# A nanobody against shikimate kinase from Ktedonosporobacter rubrisoli

The starting design was a 121-residue nanobody with no reliably predicted position on its target, shikimate kinase from Ktedonosporobacter rubrisoli. All structures and binding changes described here were computed, and none was measured.

Target sequence: MKVILFGLSGSGKSTVGTLLKKRYEFPVLEADDDVELRYNGVWPAEEHLIDASFEETNLRVLEMQHVFYITSWLEKDRIREFSARGFQIILLVASLEELLRRRQARDGAYPPALVQRAKKNYRIFRDTIQEPMISPLFALTLDMLKTSPEQAVQRILDLLQSPE

Starting nanobody: QVQLQESGGGLVQAGGSLRLSCAASGTISSDNIMGWYRQAPGKEREFVAAILGDGSTEYADSVKGRFTISRDNAKNTVYLQMNSLKPEDTAVYYCAVYRPALNFDSIRVYWGQGTQVTVSS

A model of the two together, with the target as the first chain:
């Protein structure tokens, strides 16, 4: 099976991934962990190197046959290519306010500059997923304001067990 | 791996001053945001101050005009000059380094172990 959990931080994607890995023993790969491990826990200083590292992970995952890939970063050309390769892309969404609230409950209150960066990234994410050529490519969209991580896992399992 | 070590905490009388330092080990750049947070007993960790890669600074309203954040990029060190200290400034002070990426969700926050600041009346 080839599955992508696509959503911003605070959407619950890592919690869903942990449940899939621990309770159902699915082969879960988180993009953030893969990049961090590649650099022995020391991320590159320059943003373009970080972006290139995530793209390298995307390219490697494209060739995998059995993976639950968890990522918050996909450009529209890559979304199209994953879909063409038979990946089922599951979109996890929440409001910007809730994403920020959940992140700050975890990390502590952010300085204003990071809040503005989060707003910018949210707009990019929203614009990408709403494009007419992109939006039909998602196999399932889960509203994580209304869906618990356990309910999300059940919805995912139901999707994967569909006859068609 | 980024490791952070705070120093400069201690006991001081109200109206006094302290200067906190936080040295970062590992690879960081001038583009990283560095900052200070604090946590008093029974309270949530709160933002105090940050210095951005372009040198601009941000402060919580409760410390504006009394605290000054600065950094020395050659030493990978951030400082917090705390003047006109009040008993309500009593807390454990934590250094933070943010490693930003184009996608905000890839940002990692690295925390120091904390240094105690106690302001007596």
């Amino acid at each position: 099976m080839k599955v992508i959990l696509f959503g911003l931080s605070g959407s619950g994607k890592s919690t869903v991934g942990t449940l899939l890995k621990k309770r159902y023993e699915f082969p879960v790969l988180e993009a953030d962990d893969d990049v961090e491990l590649r650099y022995n826990g020391v991320w590159p200083a320059e943003e373009h190197l970080i972006d290139a590292s995530f793209e390298e992970t995307n390219l490697r995952v494209l060739e995998m046959q059995h993976v639950f890939y968890i990522t918050s970063w996909l450009e529209k050309d890559r979304i199209r290519e994953f879909s063409a390769r038979g990946f089922q892309i599951i979109l996890l969404v929440a409001s910007l306010e809730e994403l920020l609230r959940r992140r700050q409950a975890r990390d502590g209150a952010y300085p204003p500059a990071l809040v503005q960066r989060a707003k910018k990234n949210y707009r990019i994410f929203r614009d990408t997923i709403q494009e007419p050529m992109i939006s039909p490519l998602f196999a399932l969209t889960l509203d994580m304001l209304k869906t618990s991580p356990e309910q999300a896992v059940q919805r995912i399992l139901d999707l994967l067990q569909s006859p068609e | 791996q980024v490791q952070l070590q705070e120093s400069g905490g201690g006991l001081v009388q109200a109206g006094g001053s302290l200067r906190l330092s936080c040295a970062a080990s590992g690879t960081i750049s001038s583009d990283n945001i560095m900052g200070w947070y604090r946590q008093a007993p029974g309270k949530e960790r709160e933002f105090v101050a940050a210095i951005l890669g372009d040198g601009s600074t941000e402060y919580a309203d409760s410390v504006k005009g009394r605290f000054t954040i600065s950094r020395d990029n050659a030493k990978n060190t951030v400082y917090l000059q705390m003047n006109s200290l009040k008993p309500e400034d009593t807390a454990v002070y934590y250094c933070a380094v943010y490693r930003p990426a184009l996608n905000f969700d890839s940002i990692r926050v690295y925390w120091g172990q904390g240094t105690q600041v106690t302001v007596s009346s």

Both chains are numbered sequentially, without an antibody numbering scheme. Mutations always refer to the nanobody, and each design was compared with the best so far, called the working design.

## CDR3 and CDR2

The first design carried Y98D in CDR3, where Tyr98 had no assignable contacts. It was expected to be a weaker binder than the start. Its placement remained uncertain, so contacts could not explain the decline.

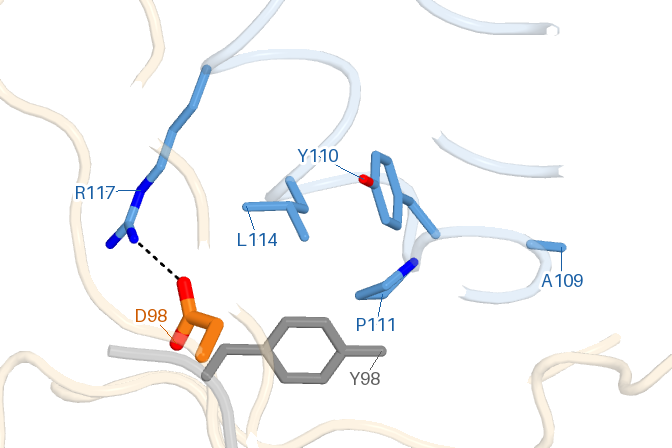
Y98D beside target Tyr110, Pro111 and Leu114, with the old side chain gray, the new one orange and target residues blue, as in all close-ups. Here and below, any dashes link polar atoms that lie close in one sampled model; a bond that most other predictions lack is treated as absent in the text.

Y98R/D105E changed the same tyrosine and a CDR3 aspartate whose partners were equally undefined. A weaker binder was again expected. No dependable pose emerged, and the two mutations could not be separated.

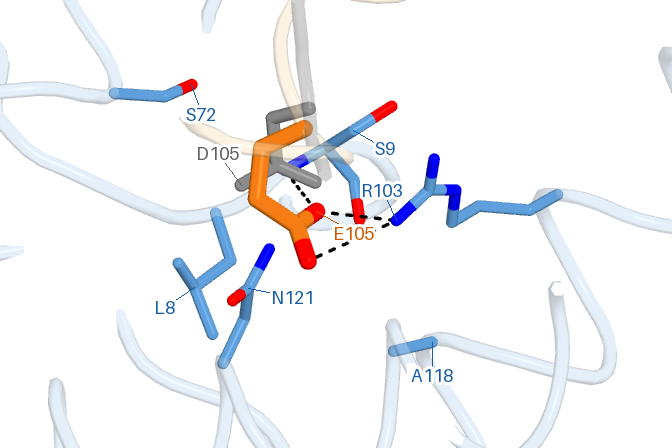
D105E with target Leu8, Ser9, Arg103 and Asn121.

E58R reversed the charge of Glu58 in CDR2, also without known contacts. This design was expected to be a stronger binder and became the working design. The nanobody now had a defined pose, with Arg58 against target Pro112, although that contact hardly explained the gain.

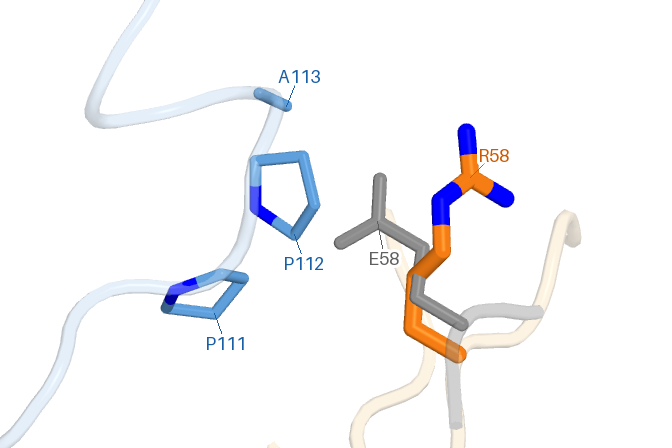
E58R with target Pro111, Pro112 and Ala113.

## The CDR3 loop and nearby CDR1

P100V/F104H replaced Pro100, which lay against target Leu114 and Arg117, and Phe104, which rested on target Asp51, Phe54 and Trp73. The expectation was a stronger binder, and both mutations were carried forward. Val100 only grazed target Glu47 and Ile50. His104 kept the packing and added hydrogen bonds to target Asp51 and, through the backbone, Ser72. A polar ring may suit this mixed aromatic and acidic patch, but neither mutation was tested alone.

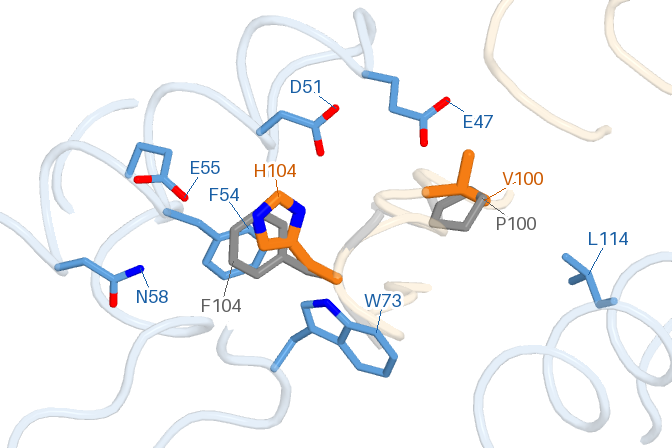
F104H and P100V with target Glu47, Asp51, Phe54, Trp73 and Leu114.

R108G removed an arginine that formed salt bridges with target Asp32 and Glu36 and lay against target Trp43. The design was expected to be a much weaker binder. Its pose became uncertain, suggesting that the long cationic side chain had anchored the loop to this acidic patch.

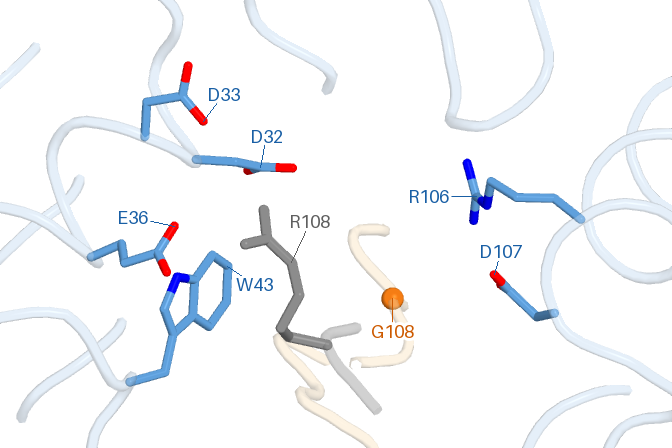
R108G with target Asp32, Asp33, Glu36 and Trp43.

A101L/V109T altered Ala101, which sat against target Ile50 and Phe54, and Val109, which touched target Asp107. A far weaker binder was expected. The model no longer placed the nanobody reliably, and either mutation might have been responsible.

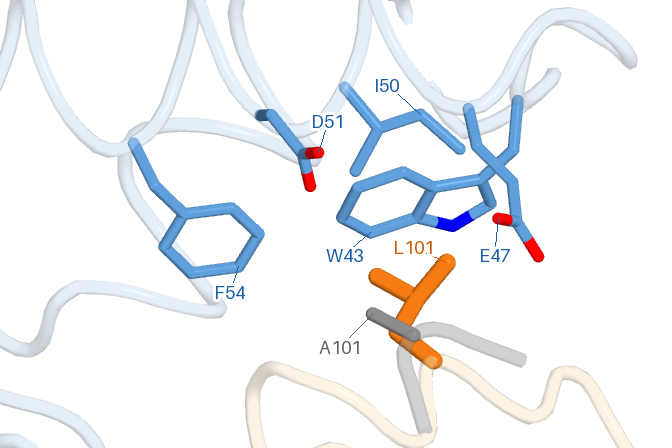
A101L, from A101L/V109T, with target Trp43, Ile50 and Phe54.

S30R/A101L combined the same leucine with a change at CDR1 Ser30, which had no persistent target contact. This too was expected to be a much weaker binder. The pose was lost again, casting suspicion on the shared mutation.

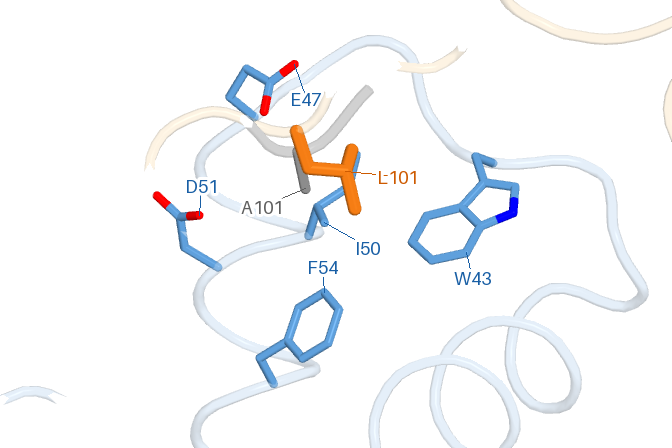
A101L, from S30R/A101L, with target Ile50, Asp51 and Phe54.

A101L was then made alone, at the alanine facing target Ile50 and Phe54. The result was expected to be a far weaker binder, again without a settled pose. Leucine was thus sufficient for the loss, leaving the effects of V109T and S30R unknown. Despite the hydrophobic neighbors, there was probably too little room for it.

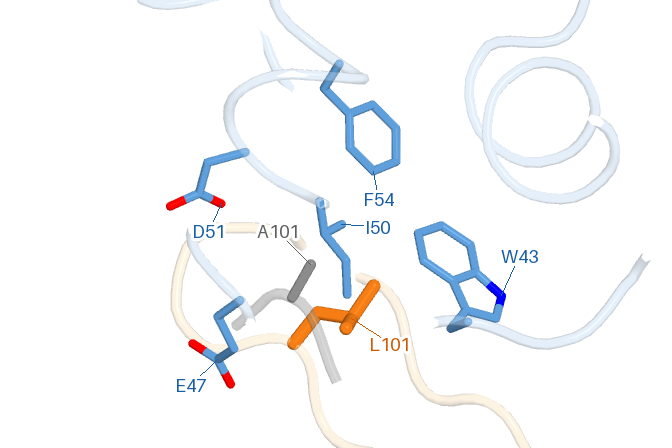
A101L alone with target Glu47, Ile50 and Phe54.

## CDR2 and the middle of CDR3

L52D/A101P changed CDR2 Leu52, which contacted target Ala113, and the alanine beside target Ile50 and Phe54. It was expected to be about as strong a binder as the working design and was not retained. Asp52 scarcely reached Ala113, while Pro101 packed against target Trp43 and Ile50 and made a backbone hydrogen bond to target Arg117. Compact proline apparently fitted where leucine had not, though the two mutations may have offset each other.

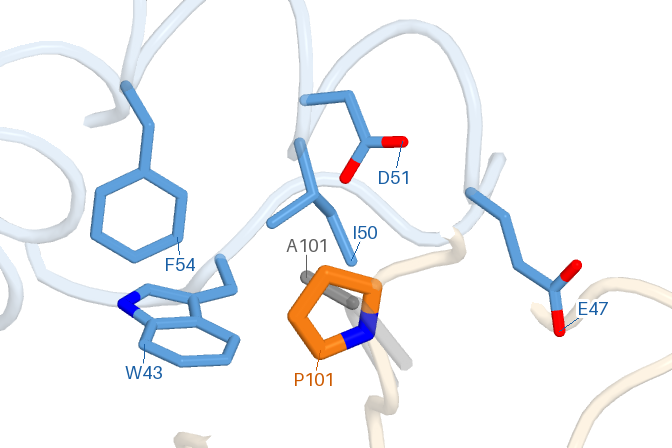
A101P with target Trp43, Ile50 and Phe54.

L52Y/D105I replaced the leucine on target Ala113 and the well-connected Asp105. That aspartate formed a salt bridge with target Arg103, hydrogen-bonded to target Ser9 and Asn121, and packed against target Leu8 and Trp73. The pair was expected to give a weaker binder. Tyr52 added packing on target Pro111 and a hydrogen bond to the Ala113 backbone, but Ile105 merely rested on target Ala118 and Asn121. Losing the aspartate's polar network plausibly outweighed the tyrosine's additions.

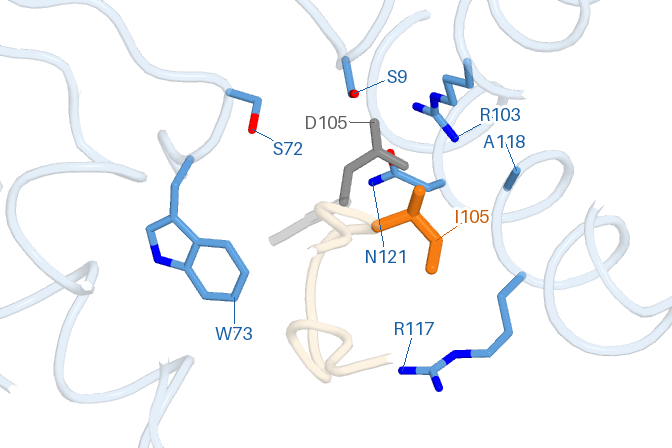
D105I with target Ser9, Arg103, Ala118 and Asn121.

N103W/V109D changed Asn103, which hydrogen-bonded to target Arg117 and through the backbone to Trp73, along with the valine on target Asp107. The model expected a much weaker binder and found no reliable pose. The rigid indole may have fitted poorly, or Asp109 may have been repelled by Asp107.

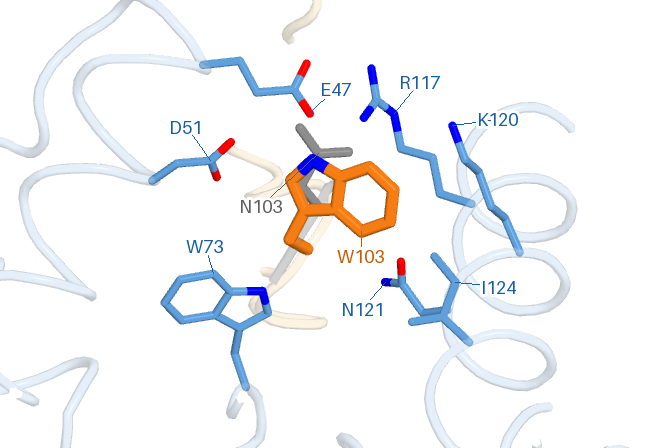
N103W with target Asp51, Trp73 and Arg117.

L102D replaced a leucine that lay on target Arg117 and made backbone hydrogen bonds to target Glu47, Arg117 and Asn121. Neither a stronger nor a weaker binder was expected, and leucine stayed. Asp102 gained a salt bridge to target Lys120, but nanobody Asn103 lost its hydrogen bond to Arg117, among other shifts. The gains and losses may have cancelled.

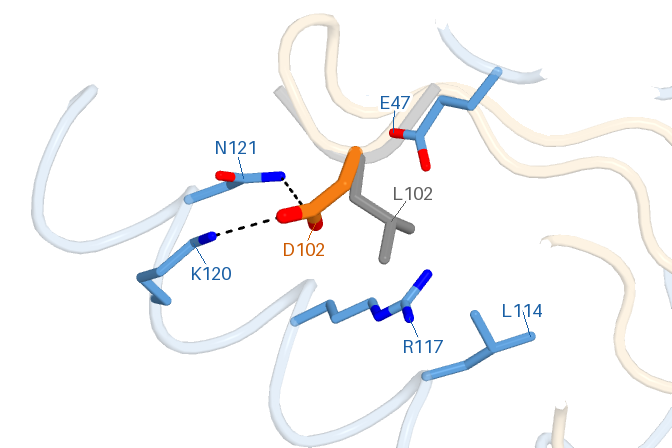
L102D with target Glu47, Arg117, Lys120 and Asn121.

R58E/N103R restored the original glutamate in place of Arg58, which by then had no lasting contact, and replaced the asparagine bonded to target Trp73 and Arg117. This was expected to be a much stronger binder and became the working design. Glu58 packed against target Pro112 and Ala113 and hydrogen-bonded to the Ala113 backbone. Nanobody Arg103 made backbone hydrogen bonds to target Asp51 and Trp73, and its flexible, positive side chain may have suited nearby target Glu75. Credit could not be divided, but the earlier benefit of Arg58 evidently depended on context.

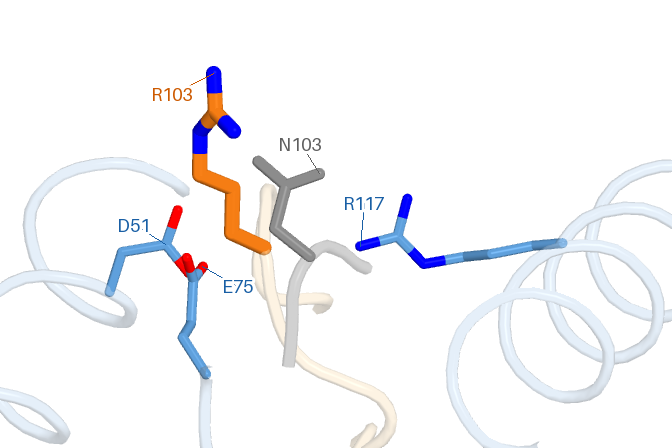
N103R with target Asp51, Glu75 and Arg117.

## CDR3 packing sites and CDR1

A101S added a hydroxyl to the alanine that touched target Ile50 and Phe54 and made a backbone hydrogen bond to target Arg117. The design was expected to be a similarly strong binder and was set aside. Ser101 kept those contacts and hydrogen-bonded to target Asp51, while nanobody Val100 lost its packing on Arg117. Its tolerance suggested that size mattered more than polarity at position 101.

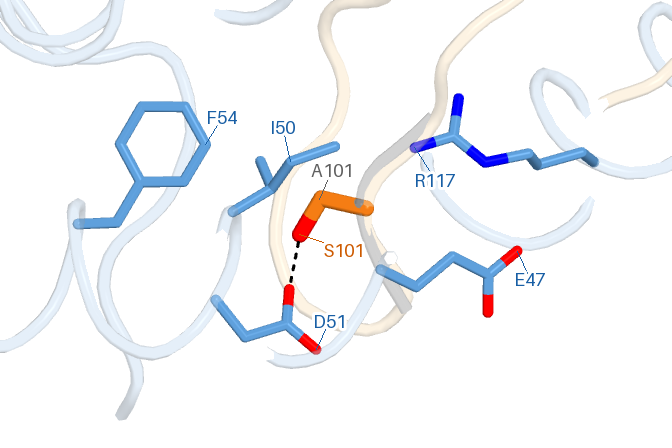
A101S with target Ile50, Asp51, Phe54 and Arg117.

I107F enlarged Ile107, which lay against target Tyr110. Expected binding strength was essentially unchanged, so isoleucine remained. Phe107 also reached target Leu114, but nanobody Val109 lost contact with target Asp107. The site seemed to accommodate a ring without rewarding it.

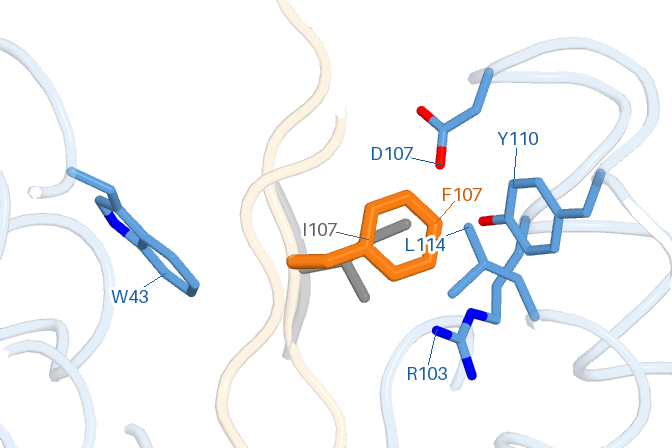
I107F with target Trp43, Asp107, Tyr110 and Leu114.

D31K reversed the charge of CDR1 Asp31, which sat close to the similarly negative target Glu47. A stronger binder was expected, and the mutation was kept. Lys31 made no persistent contact, so relief of repulsion was the likelier cause than a new salt bridge. Nanobody Ser106 also gained a backbone hydrogen bond to target Ser72.

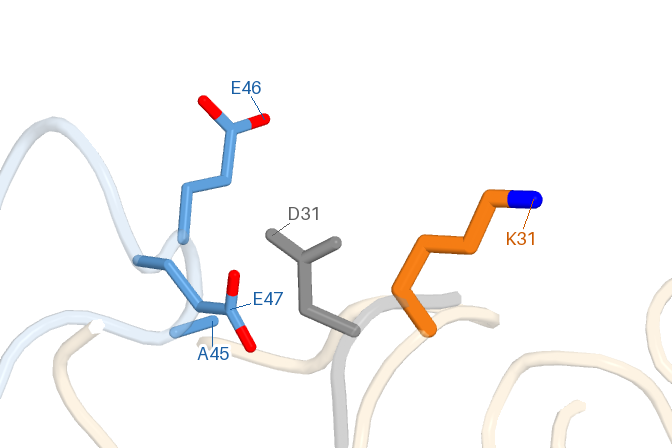
D31K with target Ala45, Glu46 and Glu47.

## The whole interface

The best design overall carried D31K/P100V/N103R/F104H, with position 58 back to glutamate. It had a confidently predicted interface and was expected to be a much stronger binder than the start.

Final nanobody: QVQLQESGGGLVQAGGSLRLSCAASGTISSKNIMGWYRQAPGKEREFVAAILGDGSTEYADSVKGRFTISRDNAKNTVYLQMNSLKPEDTAVYYCAVYRVALRHDSIRVYWGQGTQVTVSS

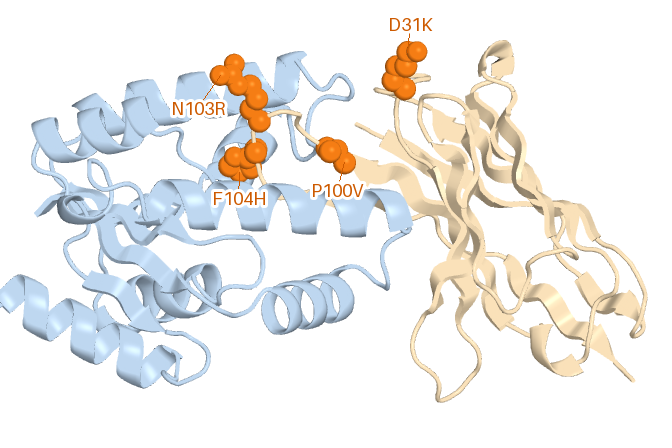
The final complex, with the target pale blue, the nanobody pale orange and side chains differing from the start as orange spheres.

The predictions favored a CDR3 that matched the target's charges. Nanobody Arg108 paired with target Asp32, Asp33 and Glu36, nanobody Arg103 with target Glu75, and nanobody Asp105 with target Arg103. Of these, only Arg108 was tested alone. The favored design also placed the polar ring of His104 against target Phe54 and Trp73, with a hydrogen bond to Ser72. Nanobody Phe47, Ala50, Leu52, Glu58 and Tyr98 covered the target stretch from Ala109 to Leu114, mostly through packing.

The model preferred a compact residue at nanobody position 101, whereas position 102 accepted leucine or aspartate and position 107 accepted isoleucine or phenylalanine. It disfavored leucine at 101, glycine at 108, aspartate at 98 in the starting design, and a negative charge at 31 beside target Glu47. Replacing Asp105 or Val109, or placing tryptophan at 103, also accompanied weaker predicted binding, though only in combination with other mutations.